A glutamate juts from a helix of the DNA repair ATPase RecN from Bacillaceae, and the starting nanobody gathers the backbone of its CDR2 loop around it. Structures and binding effects in this account are all computed; none has been measured.

The target sequence, possibly a single domain, is: MSTKSDLIYEQLRSLYYQVTSFYNELNKYQSQYDKQISEIYHELERVELNHVNAYEYALKLQDVLRKRRVVKDELARLQPVRNYVNETFNELQKQIDRVISKSNEIRKSLNVTLSISEVLKASE

The starting nanobody is: QVQLVESGGGLVQAGGSLRLSCAASGSTFGYLGDGWYRQAPGKQRELVATIGMLGLAEYADSVKGRFTISRDNAKNTVYLQMNSLKPEDTAVYYCRHKKGGLYGVEDYWGQGTQVTVSS

This is the structural model for those sequences.
């Protein structure tokens, strides 16, 4: 079936896509919290405050700000890996494609049909 | 290999509810995004709902507030709870799973489950 190298390429590519998916999802959560904060600010412009509802608004705002902080922290922790993935994705894919294409070309021209597992009789 | 087994479709009166399930084997939900699509007779397949790695759910406008997507990681199953069903929801519903592969993201689809909503 596939070579050992193909398995490794598959796993690496899956991780690249997972990093991007994780980063994008975190940004969506941050945007949702930003919208919630904006809504609280707009409400504060309209309402007549008293000691009861002022406390309620403060708790509401505190809750959203704390949740947003956690998302921002996770984004910051992910940023180096996201930058690396973003910078290297296309070139890594090109290099893998070139090697596989050349390998297939050589195997076809030399009539090589055996898999690495068949040659080495390794259990995988 | 990757297999997706859908269940929970059927005939239901307008206003009723159904819960669709999609169980996966040979791959795990929750890493690259998974979801539900539907195709009505004579129409193109359209997105219904997606659920992301962190549980962020997104819905087509036509189903917002009525449908809920969820994932049970222990059962490796994605669900679509459909409430307040309308005749226009009648379609074959497909589970979609994304997996990283050698040449990019691979899409896997279930065989589909029929949902028919009578007036």
């Amino acid at each position: 079936m596939s070579t050992k190298s193909d398995l490794i390429y598959e796993q690496l590519r899956s991780l690249y896509y997972q990093v991007t998916s994780f980063y994008n999802e975190l940004n969506k959560y941050q945007s949702q919290y930003d919208k919630q904060i904006s809504e609280i600010y707009h409400e504060l412009e309209r309402v007549e405050l008293n000691h009861v509802n002022a406390y309620e608004y403060a708790l509401k705002l505190q809750d959203v700000l704390r949740k947003r902080r956690v998302v921002k922290d996770e984004l910051a922790r992910l940023q180096p890996v996201r930058n690396y993935v973003n910078e290297t994705f296309n070139e890594l894919q090109k290099q893998i494609d070139r090697v596989i294409s050349k390998s297939n070309e050589i195997r076809k021209s030399l009539n090589v049909t055996l898999s690495i597992s068949e040659v080495l009789k390794a259990s995988e | 290999q990757v297999q997706l087994v859908e269940s929970g479709g059927g005939l239901v009166q307008a206003g009723g509810s159904l819960r669709l399930s999609c169980a996966a084997s040979g791959s795990t939900f929750g890493y690259l995004g998974d979801g539900w699509y539907r195709q009505a007779p004579g129409k193109q397949r359209e997105l219904v709902a997606t659920i992301g790695m962190l549980g962020l759910a997104e819905y087509a406008d036509s189903v917002k507030g009525r449908f809920t997507i969820s994932r049970d990681n222990a059962k490796n199953t994605v669900y679509l709870q459909m409430n307040s069903l309308k005749p226009e929801d009648t379609a074959v519903y497909y589970c979609r799973h994304k997996k990283g592969g050698l040449y990019g993201v691979e899409d896997y689809w279930g065989q589909g489950t029929q949902v028919t909503v009578s007036s």

Numbering runs sequentially along each chain and follows no antibody scheme. The glutamate is target E25, hydrogen-bonded through the backbone of binder residues M53 to L56. Nearby, binder E58 forms a salt bridge with target K28. The CDR1 loop rests on target Y17 and Q18, while CDR3 reaches Y9, R13, Y17 and I100. Each candidate is made from, and compared with, the best design so far, called the template.

The first candidate is L56I/L102V. Binder L56 lies against target E25, K28 and Y29, with backbone hydrogen bonds to E25 and Y29; L102, in CDR3, touches target Y9 and I100 and makes a backbone hydrogen bond to R13. The result is a poorer predicted binder, with no reliable placement on the target. Both new side chains branch at the beta carbon, next to the backbone, and may fit less well than leucine.

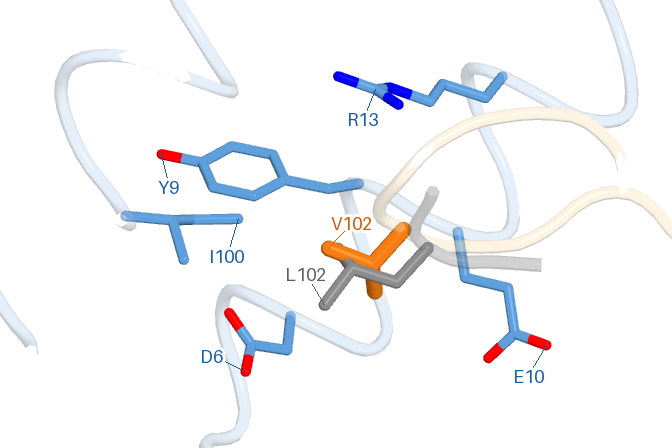
L102V near target Y9, R13 and I100, with the old side chain gray, the new one orange and target residues blue. These views use one predicted model apiece and draw its polar contacts as dashes; a bond that most other predictions lack is treated as absent in the text.

G55H/L56V replaces that same CDR2 leucine and its neighbor G55, whose backbone bonds to target E25. This is predicted to weaken binding, and the binder's position becomes uncertain. Histidine may crowd the loop, or valine may cover too little of target Y29.

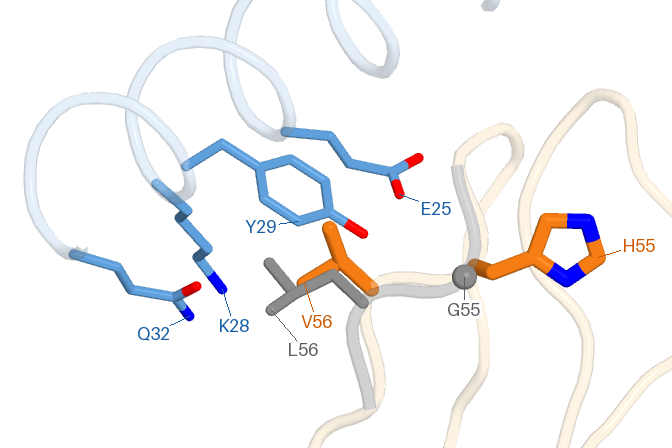
G55H/L56V beside target E25, K28 and Y29.

G55T/L56V revisits those two contacts with target E25, this time with threonine at 55. Again the candidate is a poorer predicted binder without a dependable pose. The shared valine is a suspect, though it is never tested alone.

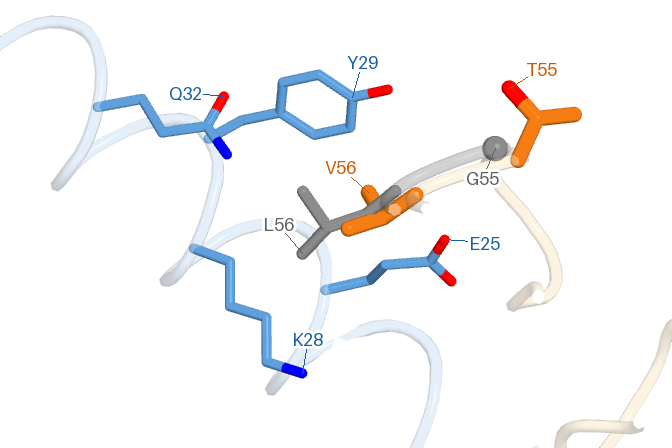
G55T/L56V with target E25, K28 and Y29.

Next comes L54I/G100A. Binder L54 nestles among target F22, E25, L26 and Y29, its backbone bonding to E25 and Y29, while G100 in CDR3 only grazes target E10 and S14. The pair is predicted to strengthen binding and becomes the template. I54 keeps the same neighbors but loses the bond to Y29, and A100 now rests on target S14 and Y17. The added methyl group plausibly fills a gap, although the isoleucine may contribute too.

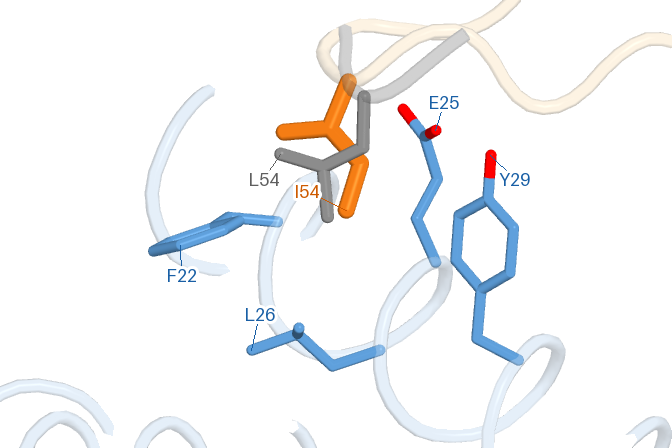
L54I among target F22, E25, L26 and Y29.

L56E/V105Y alters the leucine lying on target E25, K28 and Y29, and a CDR3 valine touching target Y17. Predicted binding weakens sharply, and no trustworthy pose emerges. The new glutamate trades a nonpolar surface for a charge near E25, and tyrosine may be too large at 105.

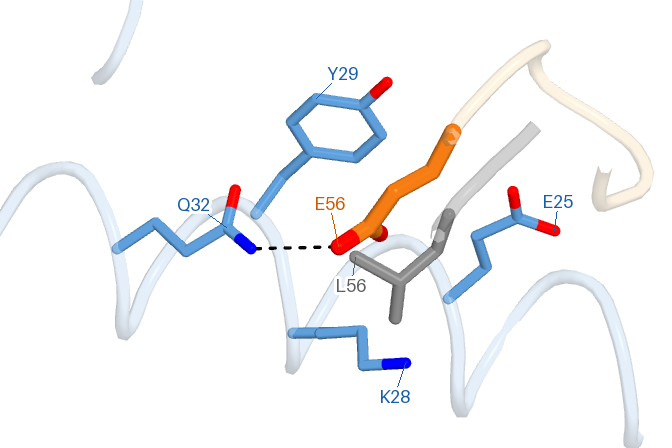
L56E near target E25, K28 and Y29.

I54T/A100L changes the isoleucine in the target's F22, L26 and Y29 patch and the alanine on target S14 and Y17. It is a poorer predicted binder. T54 adds hydrogen bonds to E25 and Y29 but loses touch with L26, and binder L56 loses its backbone bond to E25. L100 extends to target R13. The new contacts may not repay the lost hydrophobic packing, or leucine may be too bulky at 100.

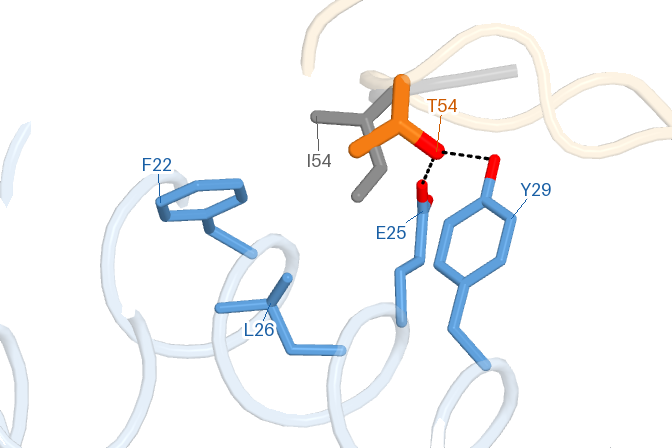
I54T among target F22, E25, L26 and Y29.

In G52Y/V105I, the starting points are a CDR2 glycine that just brushes target E25 and the valine on target Y17. These mutations are predicted to weaken binding. Y52 now lies against E25 and I105 still meets Y17, so the contacts do not explain the decline.

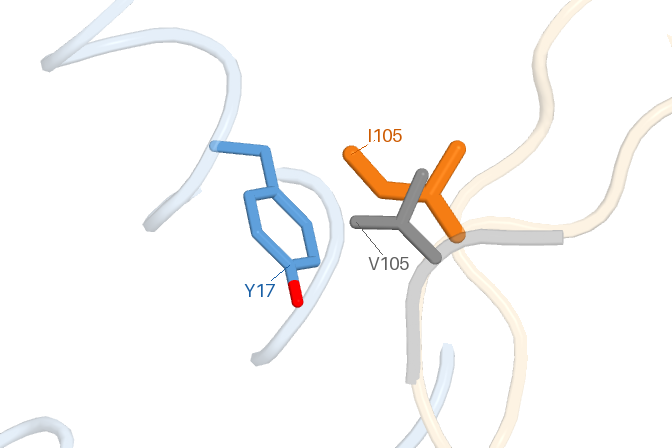
V105I against target Y17.

I54V/L56P changes both CDR2 side chains that lean on target Y29. The candidate is a much poorer predicted binder and cannot be placed with confidence. Valine offers less hydrophobic surface, and proline lacks the backbone NH that probably bonds to target E25.

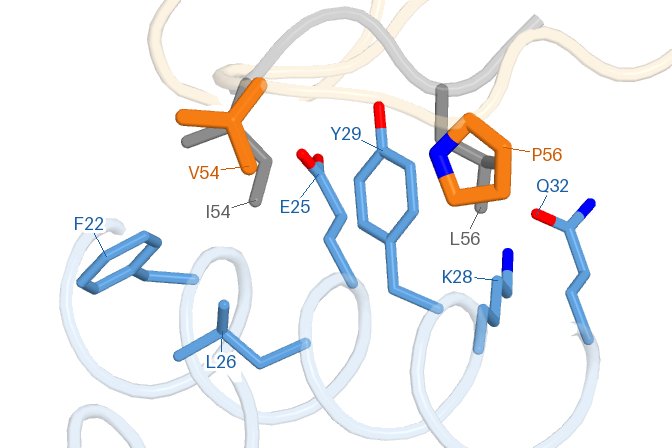
I54V/L56P with target F22, E25, L26 and Y29.

G52R/G104D replaces two glycines at the fringe of the interface, G52 near target E25 and G104, in CDR3, near target R13 and Y17. A large loss of binding is predicted, with the pose unresolved. Each new charge has an opposite one nearby, but that may be little help if the loops need glycine's small size or flexibility.

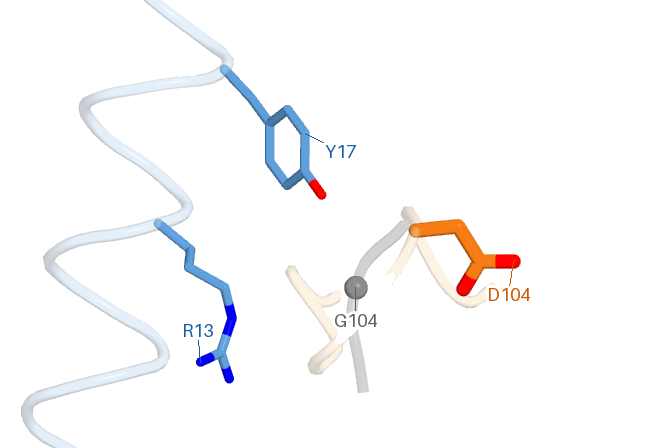
G104D near target R13 and Y17.

G52Y/I54H pairs a mutation of the glycine skimming target E25 with one of the isoleucine against target F22, L26 and Y29. This is a far poorer predicted binder, lacking a credible pose. Since an earlier candidate with Y52 stayed docked, suspicion falls on the polar histidine in a hydrophobic patch.

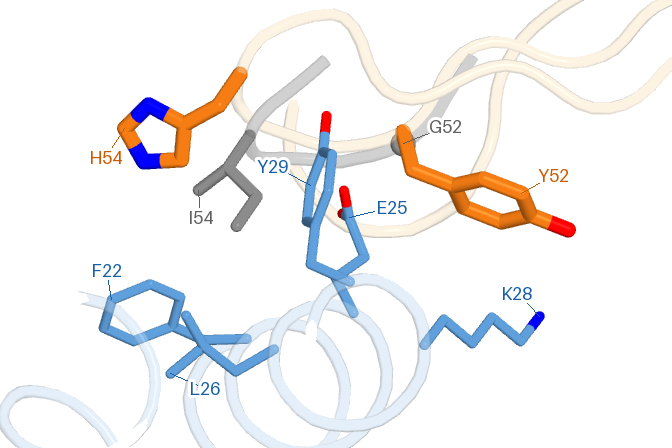
G52Y/I54H laid onto the earlier design's pose, with target F22, E25, L26 and Y29.

Y31H/L56I involves a CDR1 tyrosine resting on target Q18 and the leucine on target E25, K28 and Y29. Binding is predicted to weaken, and the docking is uncertain. Every candidate with a beta-branched residue at 56 has fared worse, which hints at a shape preference, though each carried another mutation.

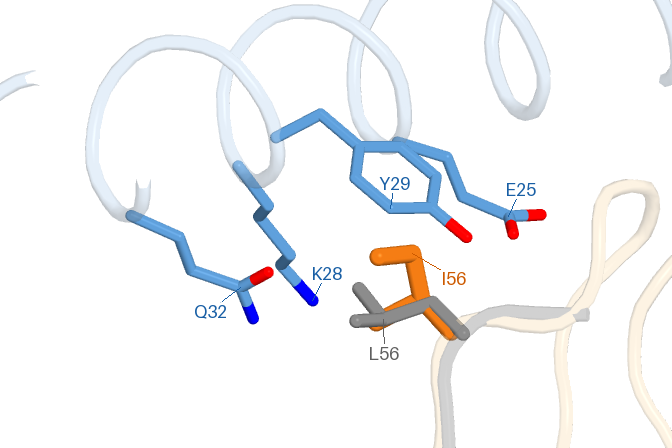
L56I beside target E25, K28 and Y29.

M53R/G55L changes a methionine that lies on target Q18 and F22 and bonds to E25 through its backbone, plus G55, which in this template only skims target E25 and Y29. The pair is predicted to weaken binding greatly, leaving no reliable pose. Arginine may be costly to bury against F22, and leucine may crowd the loop.

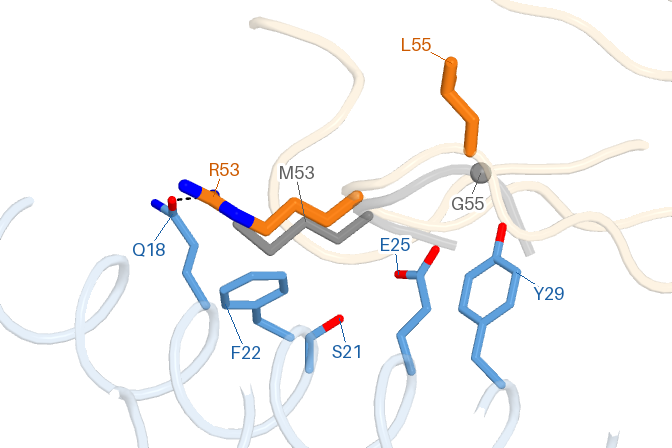
M53R/G55L near target Q18, F22, E25 and Y29.

L56D changes only the leucine spanning target E25, K28 and Y29. It yields a much poorer predicted binder with no settled position. Here the mutation is isolated: aspartate probably both removes nonpolar cover from Y29 and repels E25, and nearby K28 does not appear to compensate.

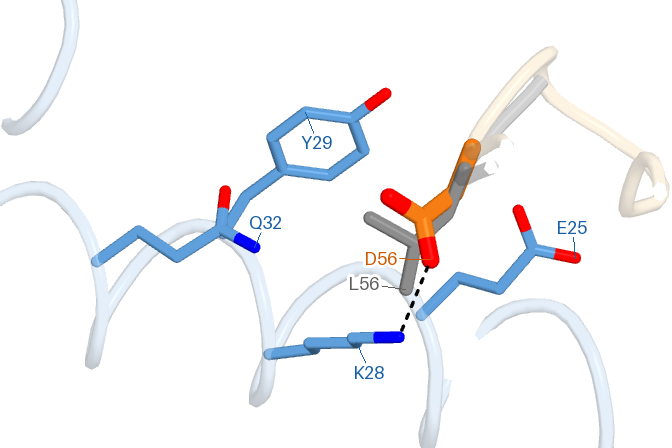
L56D beside target E25, K28 and Y29.

G55D/L56F replaces that leucine again, along with the glycine lightly touching target E25 and Y29. The candidate is a better predicted binder and takes over as the template. F56 preserves the leucine's contacts, D55 makes a backbone hydrogen bond to target Y29, and I54 regains its own. An aromatic ring may suit Y29 and the hydrocarbon stem of K28, while aspartate may stabilize the loop's turn. Their contributions cannot be separated.

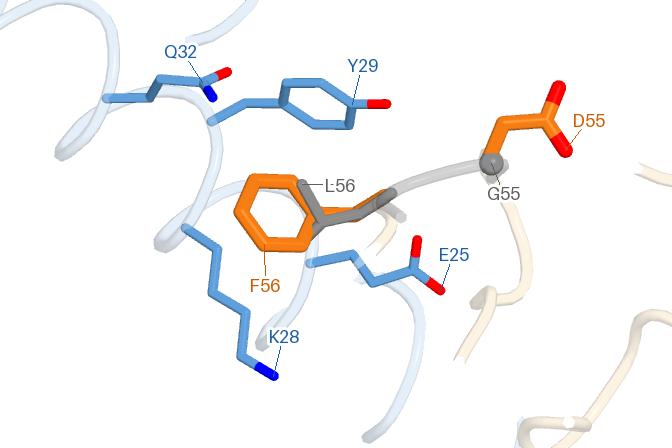
G55D/L56F with target E25, K28, Y29 and Q32.

G52N changes just the glycine at the edge of target E25. Predicted binding falls steeply, and the pose is no longer dependable. Size alone is an unlikely cause, since tyrosine once stayed docked here; the loop may instead need a backbone shape that glycine adopts most easily.

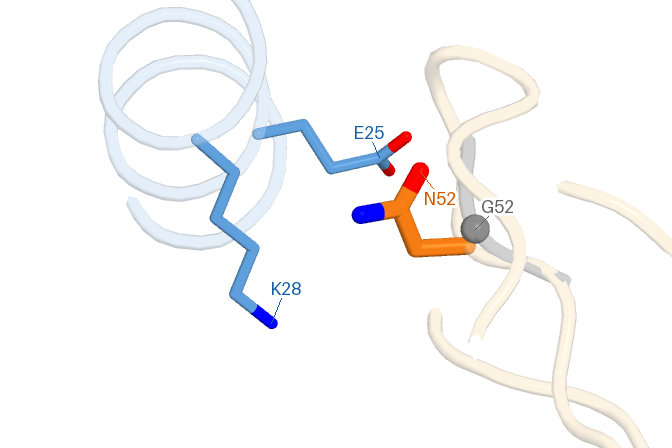
G52N laid onto the earlier design's pose, near target E25 and K28.

F29S mutates a binder phenylalanine in CDR1 that has no consistent contact with the target. It is predicted to strengthen binding and becomes the template. S29 only grazes target E10, but contacts shift elsewhere. Binder Y31 swaps packing on target Q18 for a backbone hydrogen bond, M53 reaches target S21, F56 reaches target Q32, and L102 leaves target Y9. The benefit is probably indirect, with the smaller residue letting the loops settle differently.

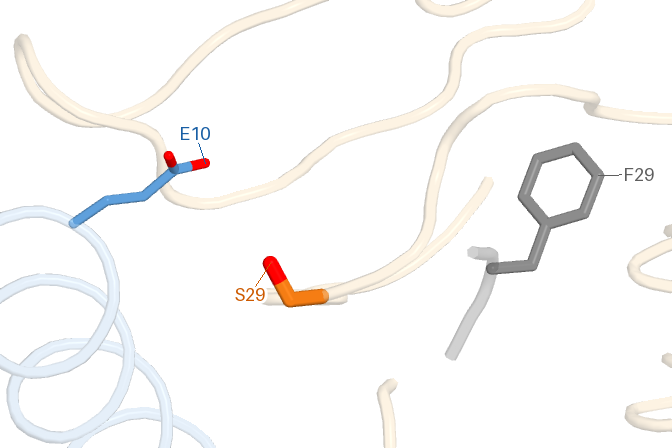
F29S near target E10, with the old binder laid onto the new pose.

The best design overall carries F29S/L54I/G55D/L56F/G100A. It is a far better predicted binder than the start, with a confidently modelled interface.

Its sequence is: QVQLVESGGGLVQAGGSLRLSCAASGSTSGYLGDGWYRQAPGKQRELVATIGMIDFAEYADSVKGRFTISRDNAKNTVYLQMNSLKPEDTAVYYCRHKKAGLYGVEDYWGQGTQVTVSS

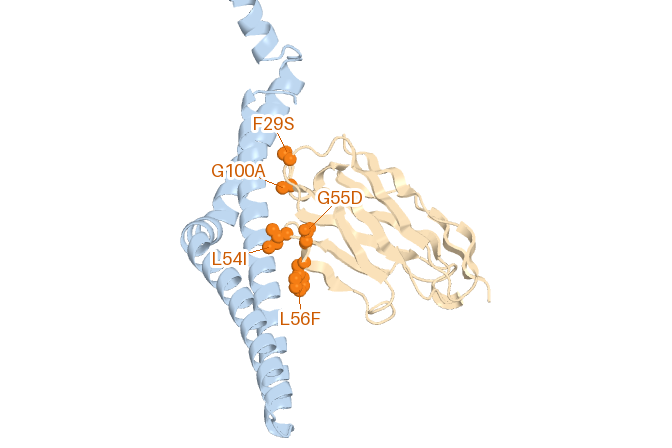
The final complex, with the target pale blue, the binder pale orange and side chains that differ from the start as orange spheres.

For this target, the predictions favor a CDR2 backbone that hydrogen-bonds to target E25 and Y29, flanked by nonpolar side chains: methionine at 53 on target F22, isoleucine at 54 among F22, L26 and Y29, and phenylalanine at 56 across K28, Y29 and Q32. Aspartate is accommodated at 55 alongside F56. Small residues are favored at binder positions 29 and 100, and glycine at 52. The final model also uses binder L32 and V105 on target Y17, binder L102 and Y103 on target I100, and salt bridges from binder E58 to target K28 and binder K99 to target E10.

The clearest things to avoid are aspartate at 56 and asparagine at 52. Paired mutations also argue, less firmly, against polar residues at 54, against glutamate, proline or beta-branching at 56, and against placing a charge at 53 or 104 merely because an opposite one lies nearby.